Scientist: The target's very first residue, a methionine, lies right in the binding site. The protein is 5,10-methylenetetrahydrofolate reductase from Chelatococcus, possibly just one domain of it, and the binder is an antibody Fv.

The target sequence is: MPRKITIYHRSGATAELYTIDAREAVVGHPGEWSFQPFPAEKKQELAPEAKAGDEAAAGDKPRFVAVHRGKGSYSVMDGDKEVVEKLTKEEAEKKAAELNAAG

The starting design is: VH: QVQLQQSGAELVKPGASVKLSCTPSGFTIATAEIQWVKQRPEQGLEWIGRIYALPGVIKYDPKFQGKATITADTSSNTAYLQLSSLTSEDTAVYYCASDLSYADSDTYEDYWGQGTTVTVSS VL: DIEMTQSPSSLGVSVGEKVTMSCKSSQNLFYSEDNEDLLAWYQQKPGQSPKLLIYWASTRYSGVPDRFTGTGSGTDFTLTISSVKAEDLAVYYCQQTYDRTYTFGAGTKLELK

Predicted complex (target, then binder):
Amino acid sequence: MPRKITIYHRSGATAELYTIDAREAVVGHPGEWSFQPFPAEKKQELAPEAKAGDEAAAGDKPRFVAVHRGKGSYSVMDGDKEVVEKLTKEEAEKKAAELNAAG
Amino acid sequence: QVQLQQSGAELVKPGASVKLSCTPSGFTIATAEIQWVKQRPEQGLEWIGRIYALPGVIKYDPKFQGKATITADTSSNTAYLQLSSLTSEDTAVYYCASDLSYADSDTYEDYWGQGTTVTVSS
Amino acid sequence: DIEMTQSPSSLGVSVGEKVTMSCKSSQNLFYSEDNEDLLAWYQQKPGQSPKLLIYWASTRYSGVPDRFTGTGSGTDFTLTISSVKAEDLAVYYCQQTYDRTYTFGAGTKLELK
Repeated sequence: MPRKITIYHRSGATAELYTIDAREAVVGHPGEWSFQPFPAEKKQELAPEAKAGDEAAAGDKPRFVAVHRGKGSYSVMDGDKEVVEKLTKEEAEKKAAELNAAG
Repeated sequence: QVQLQQSGAELVKPGASVKLSCTPSGFTIATAEIQWVKQRPEQGLEWIGRIYALPGVIKYDPKFQGKATITADTSSNTAYLQLSSLTSEDTAVYYCASDLSYADSDTYEDYWGQGTTVTVSS
Repeated sequence: DIEMTQSPSSLGVSVGEKVTMSCKSSQNLFYSEDNEDLLAWYQQKPGQSPKLLIYWASTRYSGVPDRFTGTGSGTDFTLTISSVKAEDLAVYYCQQTYDRTYTFGAGTKLELK
């Protein structure tokens, strides 16, 4: 039983599923499913204000995402590339935010 | 309270098809993985396949491709297993099971249905 | 396809005995993205659905007594019952969830002597 990750639909819906299945869904449906929320300016009703706080308020779509690696360990991903590893949840989220802000 | 309610026993003839159902209560299949498992009399567990109704990901053991069809209907909150071209080898108990863990949780929740007995008899 | 091999196929025990049973996979089950070995143990009593005992090789599922211990990593895994009780008489299955498809072992049946 792998851990689940969240993926985002263009409509604002979300799904939680095992990482291998999440990759299949995103790769198989580009532009419809994503590892990052879609820009809120196109999906008001389906993009809660909390999501607008982390995505729309920051401007462009997030490139860097914190991903759980097991046993409380997290990595920062750039698409399918692992750019930072072996972080706590808080460290990975902070690092992803820093990288998104620099880019 | 979480439960997986499976449809009742089936007595069917060789060559027919049967469609079994698995209906959760206490959660929606749109947020869960549903697995199907076969167990022939006095035999071990055989994994058939799994479905995520959203985003529509389905996997089968190659042994069951062409035999089994897994679907889900989010409007009725029900997952289905259809078995085609039935033979005596398909006589078994069929279980559904679900993983309800959250994406950022260190905990795991596993639930099994009560099983549906399918008997293929001439 | 990942093969799962359980041994022994059956095991006769007396109440209070310590027992171990083996599960071996044809491939390494360590999943680096989760930092876990993706191996589970299930208990099935006669006439009942399987029940999860252990996941991630060594993590006890909620409500499972601490007499049940999963150990091992990679390709070699062990389930230990430190002091068997009458209610522990069942068939025990390991399952890998590393691959896109899952695989059960053939089971180890625990019986009274």

Colleague: Every structure here is computed, and each effect on binding is judged from those models, not measured. Numbering is sequential along each chain. H: and L: mark the heavy and light chains, and unprefixed residues belong to the target. Each candidate is made from and compared with the incumbent, the best design so far.

Scientist: What happens with H:Y108L + L:E33W + L:E36W?

Colleague: It comes out behind in the prediction. H:Tyr108 in CDR-H3 rests on Met1, while L:Glu33 and L:Glu36 in CDR-L1 form salt bridges with Arg23 and Arg3. Tryptophans cannot supply those charges, a plausible cost, but the candidate has no reliable pose and no mutation can be singled out.

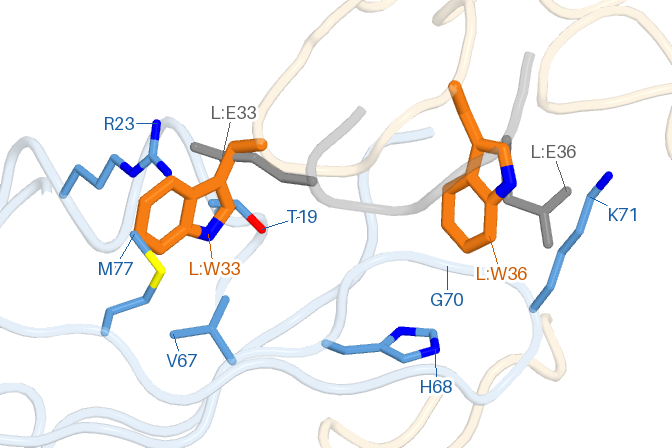
L:E33W and L:E36W are shown with target residues including Thr19 and Arg23, with old side chains gray, new ones orange and the target blue. These views use one predicted model apiece and draw its polar contacts as dashes; only those that persist from model to model count as bonds in the text.

Scientist: And L:L38D?

Colleague: Predicted binding is much weaker. L:Leu38 in CDR-L1 lies against Pro2. The new pose is uncertain, but a carboxylate is probably a poor partner for that nonpolar ring.

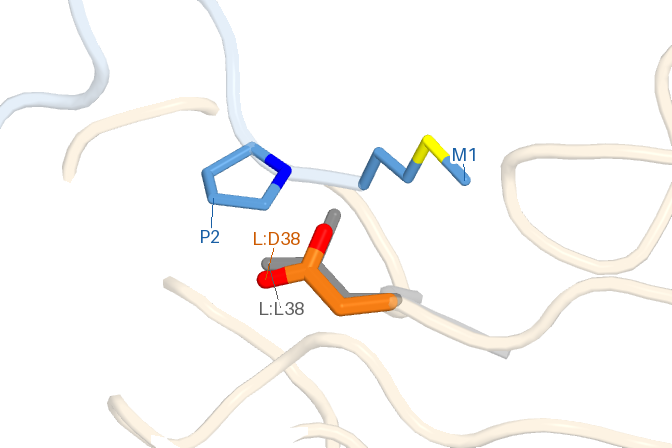
L:L38D is shown with Met1 and Pro2.

Scientist: What about H:S105G?

Colleague: The modelled interaction gets weaker, with no dependable pose. H:Ser105 only grazes Arg3, so contacts explain little. Glycine may make CDR-H3 too flexible.

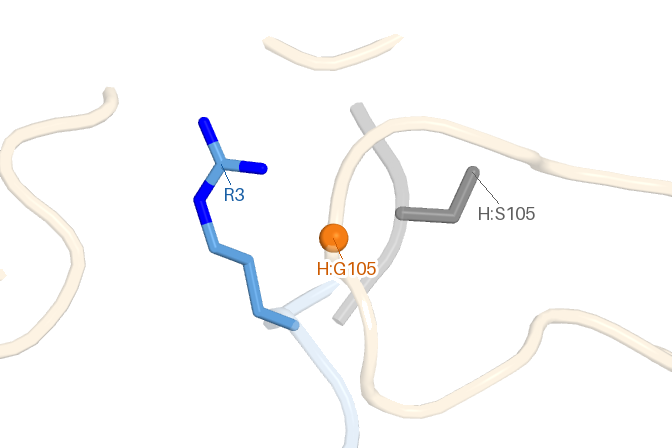
H:S105G is shown with Arg3.

Scientist: How does H:R50K + L:Y55K + L:W56F fare?

Colleague: It is expected to reduce affinity. H:Arg50 in CDR-H2 pairs with Asp21. L:Trp56 in CDR-L2 leans on Arg3 and hydrogen-bonds to the Met1 backbone, while framework L:Tyr55 has no consistent contact. Lysine has less reach than arginine, and phenylalanine lacks tryptophan's donor. Either could matter, but the new pose is unresolved.

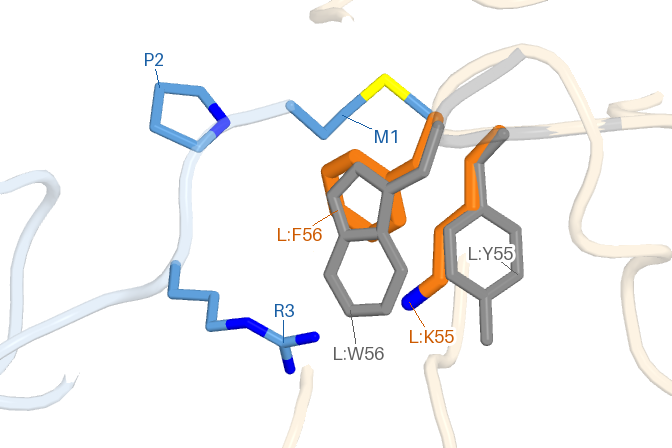
L:W56F and L:Y55K are laid onto the earlier pose beside Met1, Pro2 and Arg3.

Scientist: And H:S101T + H:A103Y + L:D34R?

Colleague: This falls far behind in the prediction. In CDR-H3, the backbones of H:Ser101 and H:Ala103 bond to Lys4 and Glu16, and the alanine also touches Ile5. L:Asp34 in CDR-L1 bonds to the Arg3 backbone. Crowding in the loop or repulsion between arginines could be responsible, though without a trustworthy pose that is conjecture.

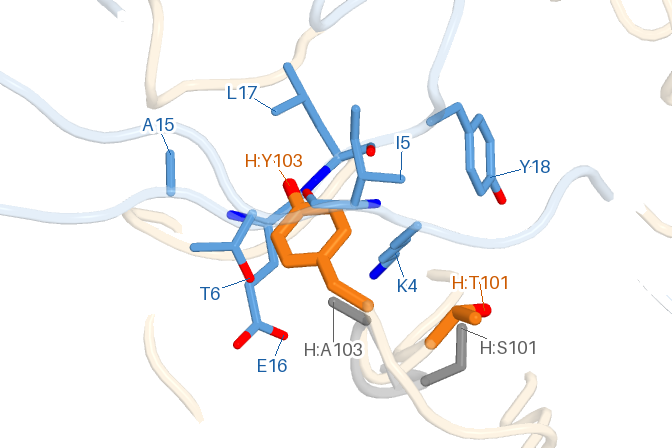
H:A103Y and H:S101T are laid onto the earlier pose near Lys4, Ile5 and Glu16.

Scientist: What does H:Y102K do?

Colleague: Predicted binding is stronger, and it becomes the incumbent. This CDR-H3 tyrosine only brushes Glu16, and the lysine brushes Glu16 and Lys4. A positive charge may suit the nearby glutamate, but no salt bridge appears. Meanwhile H:Pro55 loses Ile7, and L:Glu33 approaches the like-charged Glu82 and Glu85, so contacts don't really explain the gain.

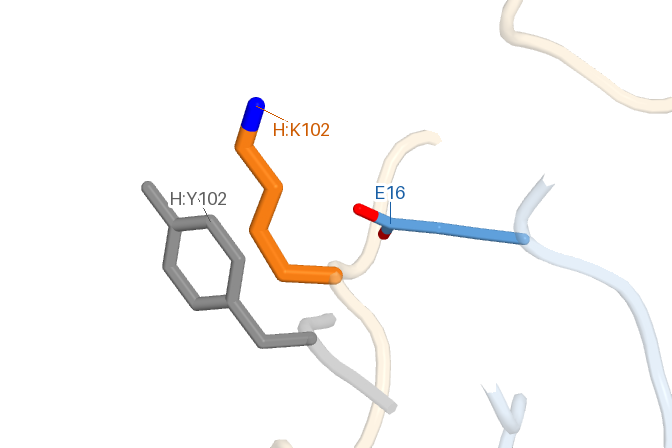
H:Y102K is shown with Glu16.

Scientist: What about H:Y52G?

Colleague: That weakens the modelled interaction. H:Tyr52 in CDR-H2 covers Leu17, Tyr18 and Asp21, hydrogen-bonding to Asp21 and the Tyr18 backbone. Glycine keeps none of this, and H:Pro55 comes away from Leu17, Ala25 and Trp33. The ring seems to help seat the whole loop.

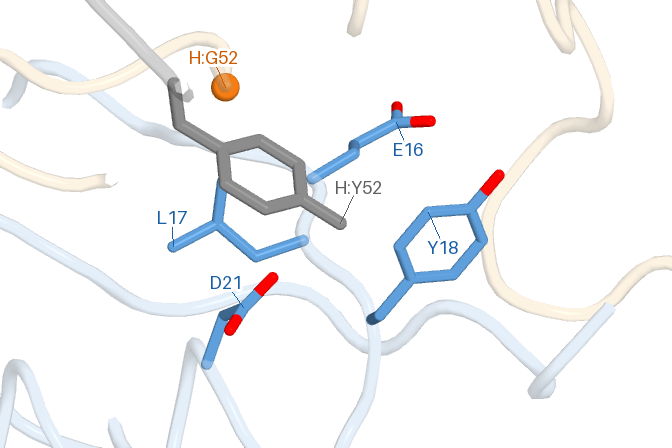
H:Y52G is shown with Glu16, Leu17, Tyr18 and Asp21.

Scientist: And H:E33Y?

Colleague: It comes out far ahead in the prediction and takes over as incumbent. The CDR-H1 glutamate touches only Tyr18, and in the starting model it sits near the like-charged Asp21. Tyrosine packs against Lys4, Leu17 and Tyr18 and takes over the hydrogen bonds from H:Tyr52, which now engages Ala15 and the Glu16 backbone. H:Arg50 also gains Tyr18. A neutral ring with a hydroxyl donor apparently suits this spot far better than an acid.

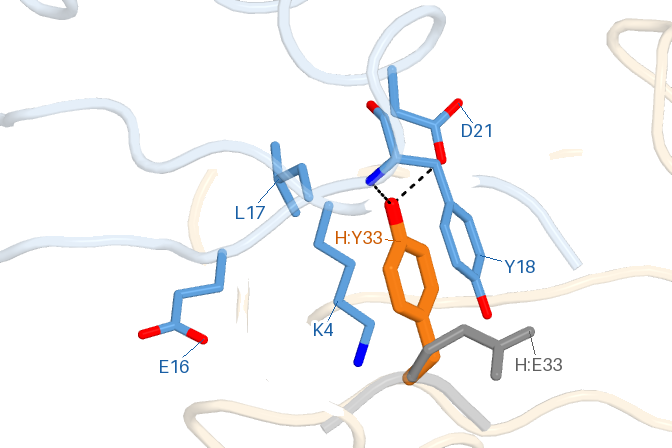
H:E33Y is shown with Lys4, Leu17, Tyr18 and Asp21, the old binder laid onto the new pose.

Scientist: How about H:Y52S + H:Y108W + H:D110E?

Colleague: Predicted binding is weaker. H:Ser52 scarcely reaches Leu17, giving up the tyrosine's hold on Ala15 and Glu16, and H:Lys59 loses a salt bridge to Asp21. In CDR-H3, H:Trp108 adds Pro2 to its Met1 contact, and H:Glu110 now skims Met1. Losing the ring at H:52 is the likeliest cause, given the glycine result.

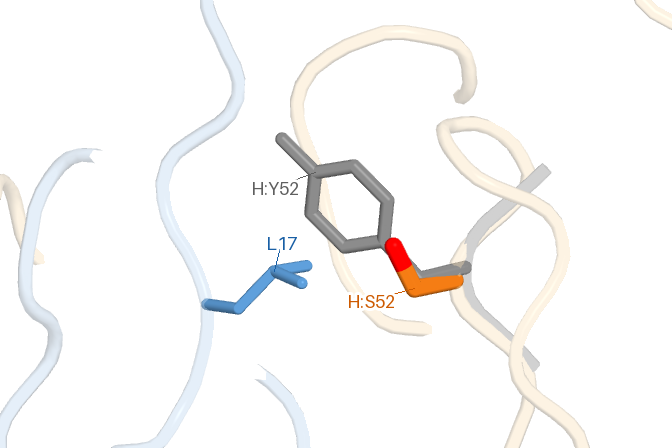
H:Y52S is shown with Leu17, the old binder laid onto the new pose.

Scientist: And L:Y31S?

Colleague: The prediction is essentially unchanged, so the incumbent stays. L:Tyr31 in CDR-L1 rests on Thr19, and serine loses that contact, which evidently contributes little.

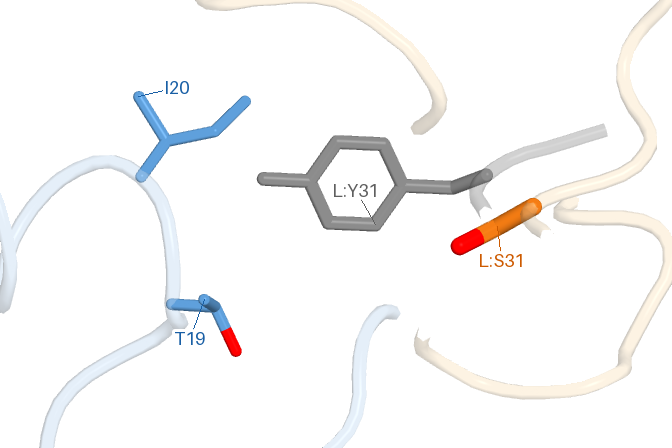
L:Y31S is shown with Thr19 and Ile20.

Scientist: What of H:L54I?

Colleague: Predicted binding stays about level, and leucine remains. Both side chains lie against Trp33 from CDR-H2, so that ring seems indifferent to their branching.

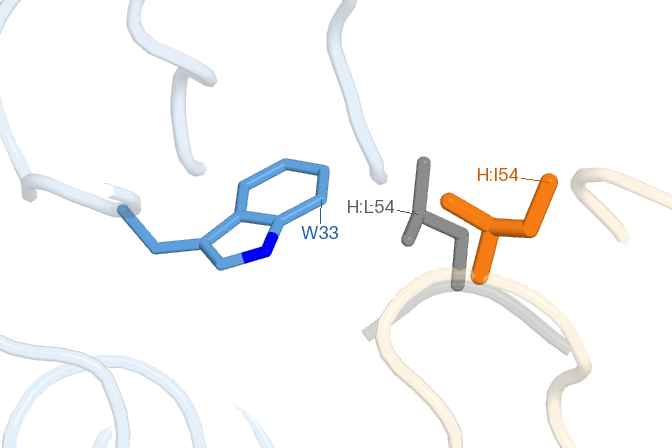
H:L54I is shown with Trp33, the old binder laid onto the new pose.

Scientist: And H:Y33E + H:A103P + L:T97Y?

Colleague: This is expected to reduce affinity sharply. H:Glu33 retains only Tyr18, and H:Tyr52 returns to its earlier bonds. H:Pro103 preserves the packing but, lacking an amide hydrogen, drops the backbone bond to Glu16. L:Tyr97 in CDR-L3 keeps threonine's contacts with Met1 and Pro2. Undoing H:E33Y probably accounts for much of the loss, and the proline may add to it.

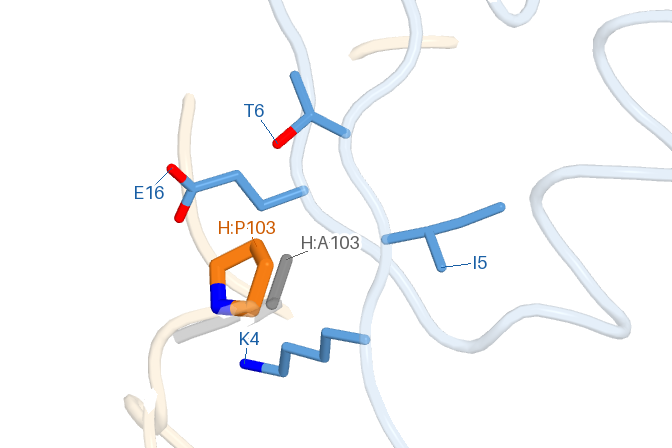
H:A103P is shown with Lys4, Ile5, Thr6 and Glu16, the old binder laid onto the new pose.

Scientist: What comes of H:L54F + H:G56L + L:Y102F?

Colleague: The modelled interaction gets stronger, and all three pass into the incumbent. H:Phe54 reaches His9 as well as Trp33, and L:Phe102 in CDR-L3 adds Tyr18 to its Pro2 contact. H:Leu56 in CDR-H2, like the glycine, makes no lasting contact. H:Pro55 regains Ile7, although H:Tyr52 stops packing against Glu16 and H:Lys59 loses Asp21. Broader nonpolar packing may help, but the credit can't be divided.

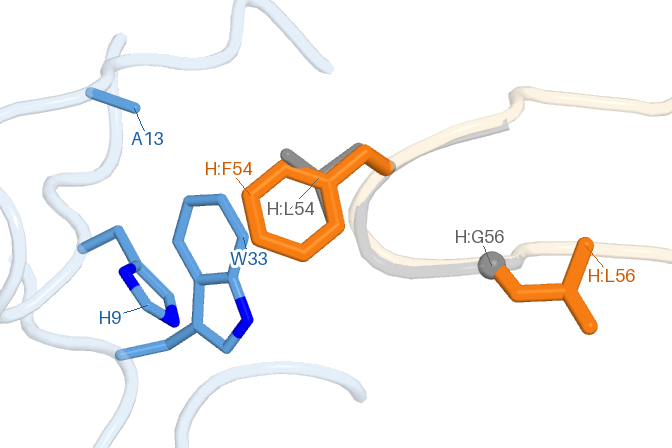
H:L54F and H:G56L are shown with His9, Ala13 and Trp33.

Scientist: Then what about H:F54I?

Colleague: It roughly ties in the prediction, and phenylalanine stays. The pose shifts, with isoleucine losing His9 and only grazing Ala15 and Trp33, while H:Tyr52 recovers its packing with Glu16. This suggests the previous gain does not depend on the ring at H:54.

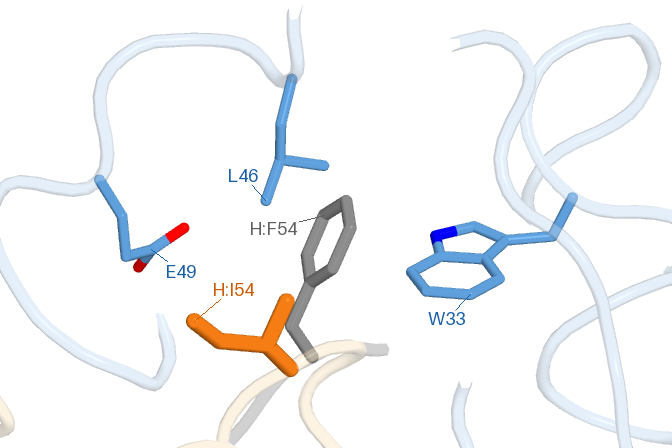
H:F54I is shown with Trp33, Leu46 and Glu49, the old binder laid onto the new pose.

Scientist: And H:P55L + H:D99N + L:T97V?

Colleague: Predicted binding is far weaker. The pose moves, and H:Leu55 in CDR-H2 keeps Leu17 and Trp33 but trades Ile7 and Ala25 for Ala15. H:Asp99 in CDR-H3 has a salt bridge to Lys4 and a hydrogen bond to Tyr18, whereas the neutral asparagine only meets Met1. L:Val97 still touches Met1 and Pro2. The heavy-chain mutations look the likelier causes, though neither is isolated.

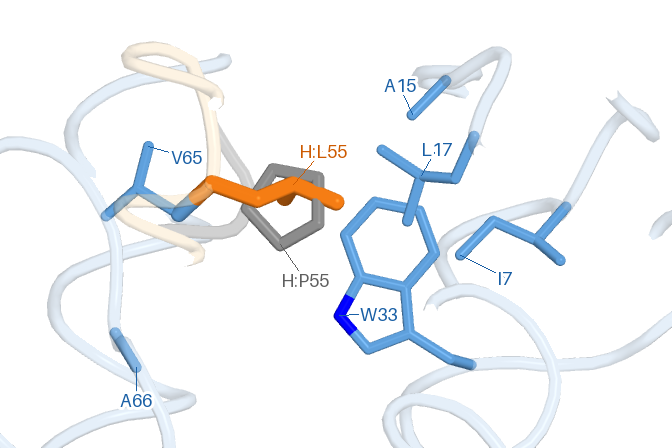
H:P55L is shown with Ile7, Ala15, Leu17 and Trp33, the old binder laid onto the new pose.

Scientist: What about H:A103Q?

Colleague: Expected affinity hardly changes, so alanine is kept. Glutamine retains Lys4, Ile5 and the backbone bond to Glu16, exchanging the packing on Glu16 for a hydrogen bond to Thr6. A longer side chain evidently fits, so the backbone may matter more here.

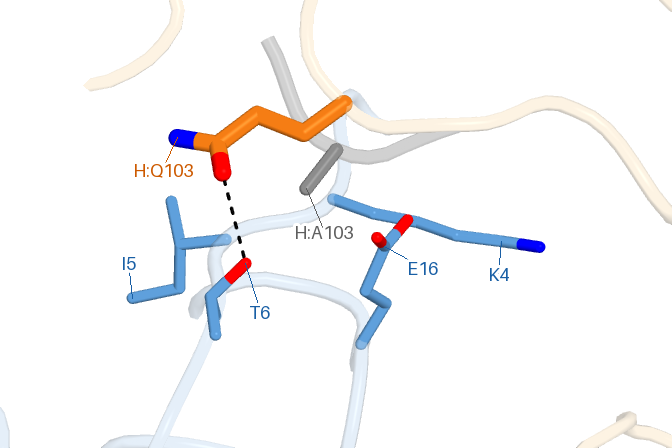
H:A103Q is shown with Lys4, Ile5, Thr6 and Glu16.

Scientist: Which design is best overall?

Colleague: The one carrying H:E33Y + H:L54F + H:G56L + H:Y102K + L:Y102F. It has a confidently modelled interface and comes out far ahead of the start in the prediction.

Its sequence is: VH: QVQLQQSGAELVKPGASVKLSCTPSGFTIATAYIQWVKQRPEQGLEWIGRIYAFPLVIKYDPKFQGKATITADTSSNTAYLQLSSLTSEDTAVYYCASDLSKADSDTYEDYWGQGTTVTVSS VL: DIEMTQSPSSLGVSVGEKVTMSCKSSQNLFYSEDNEDLLAWYQQKPGQSPKLLIYWASTRYSGVPDRFTGTGSGTDFTLTISSVKAEDLAVYYCQQTYDRTFTFGAGTKLELK

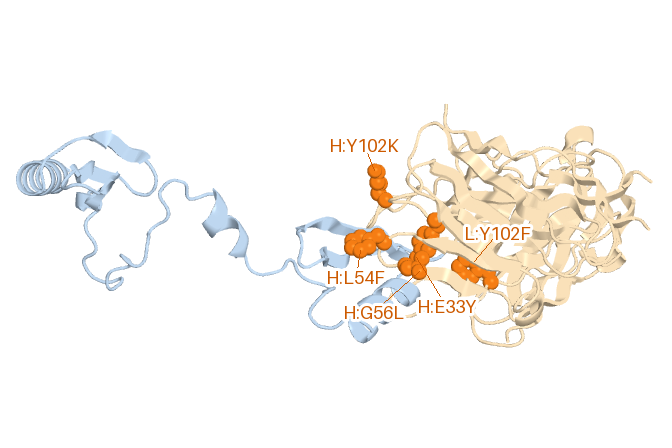
The whole final complex is shown with the target pale blue, the binder pale orange and the side chains that differ from the start as orange spheres.

Scientist: So what does this target want from a binder?

Colleague: The predictions most clearly favor tyrosines at H:33 and H:52, covering the stretch from Ala15 to Asp21 and bonding to its backbone. They also favor a nonpolar partner for Pro2 at L:38, serine over glycine at H:105, and lysine over tyrosine at H:102. H:54 accepts several hydrophobic side chains, and L:31 can do without its ring.

Other preferences are less certain, since they rest on combined mutations. The favored models place acids at H:99, L:36 and L:33 opposite Lys4, Arg3 and Arg23, and arginine at H:50 opposite Asp21. They keep H:Pro55 against Ile7, Leu17, Ala25 and Trp33, a backbone donor at H:103, and L:Trp56 and H:Tyr108 around Met1. The predictions argue most firmly against an acid at H:33 or L:38 and a small residue at H:52.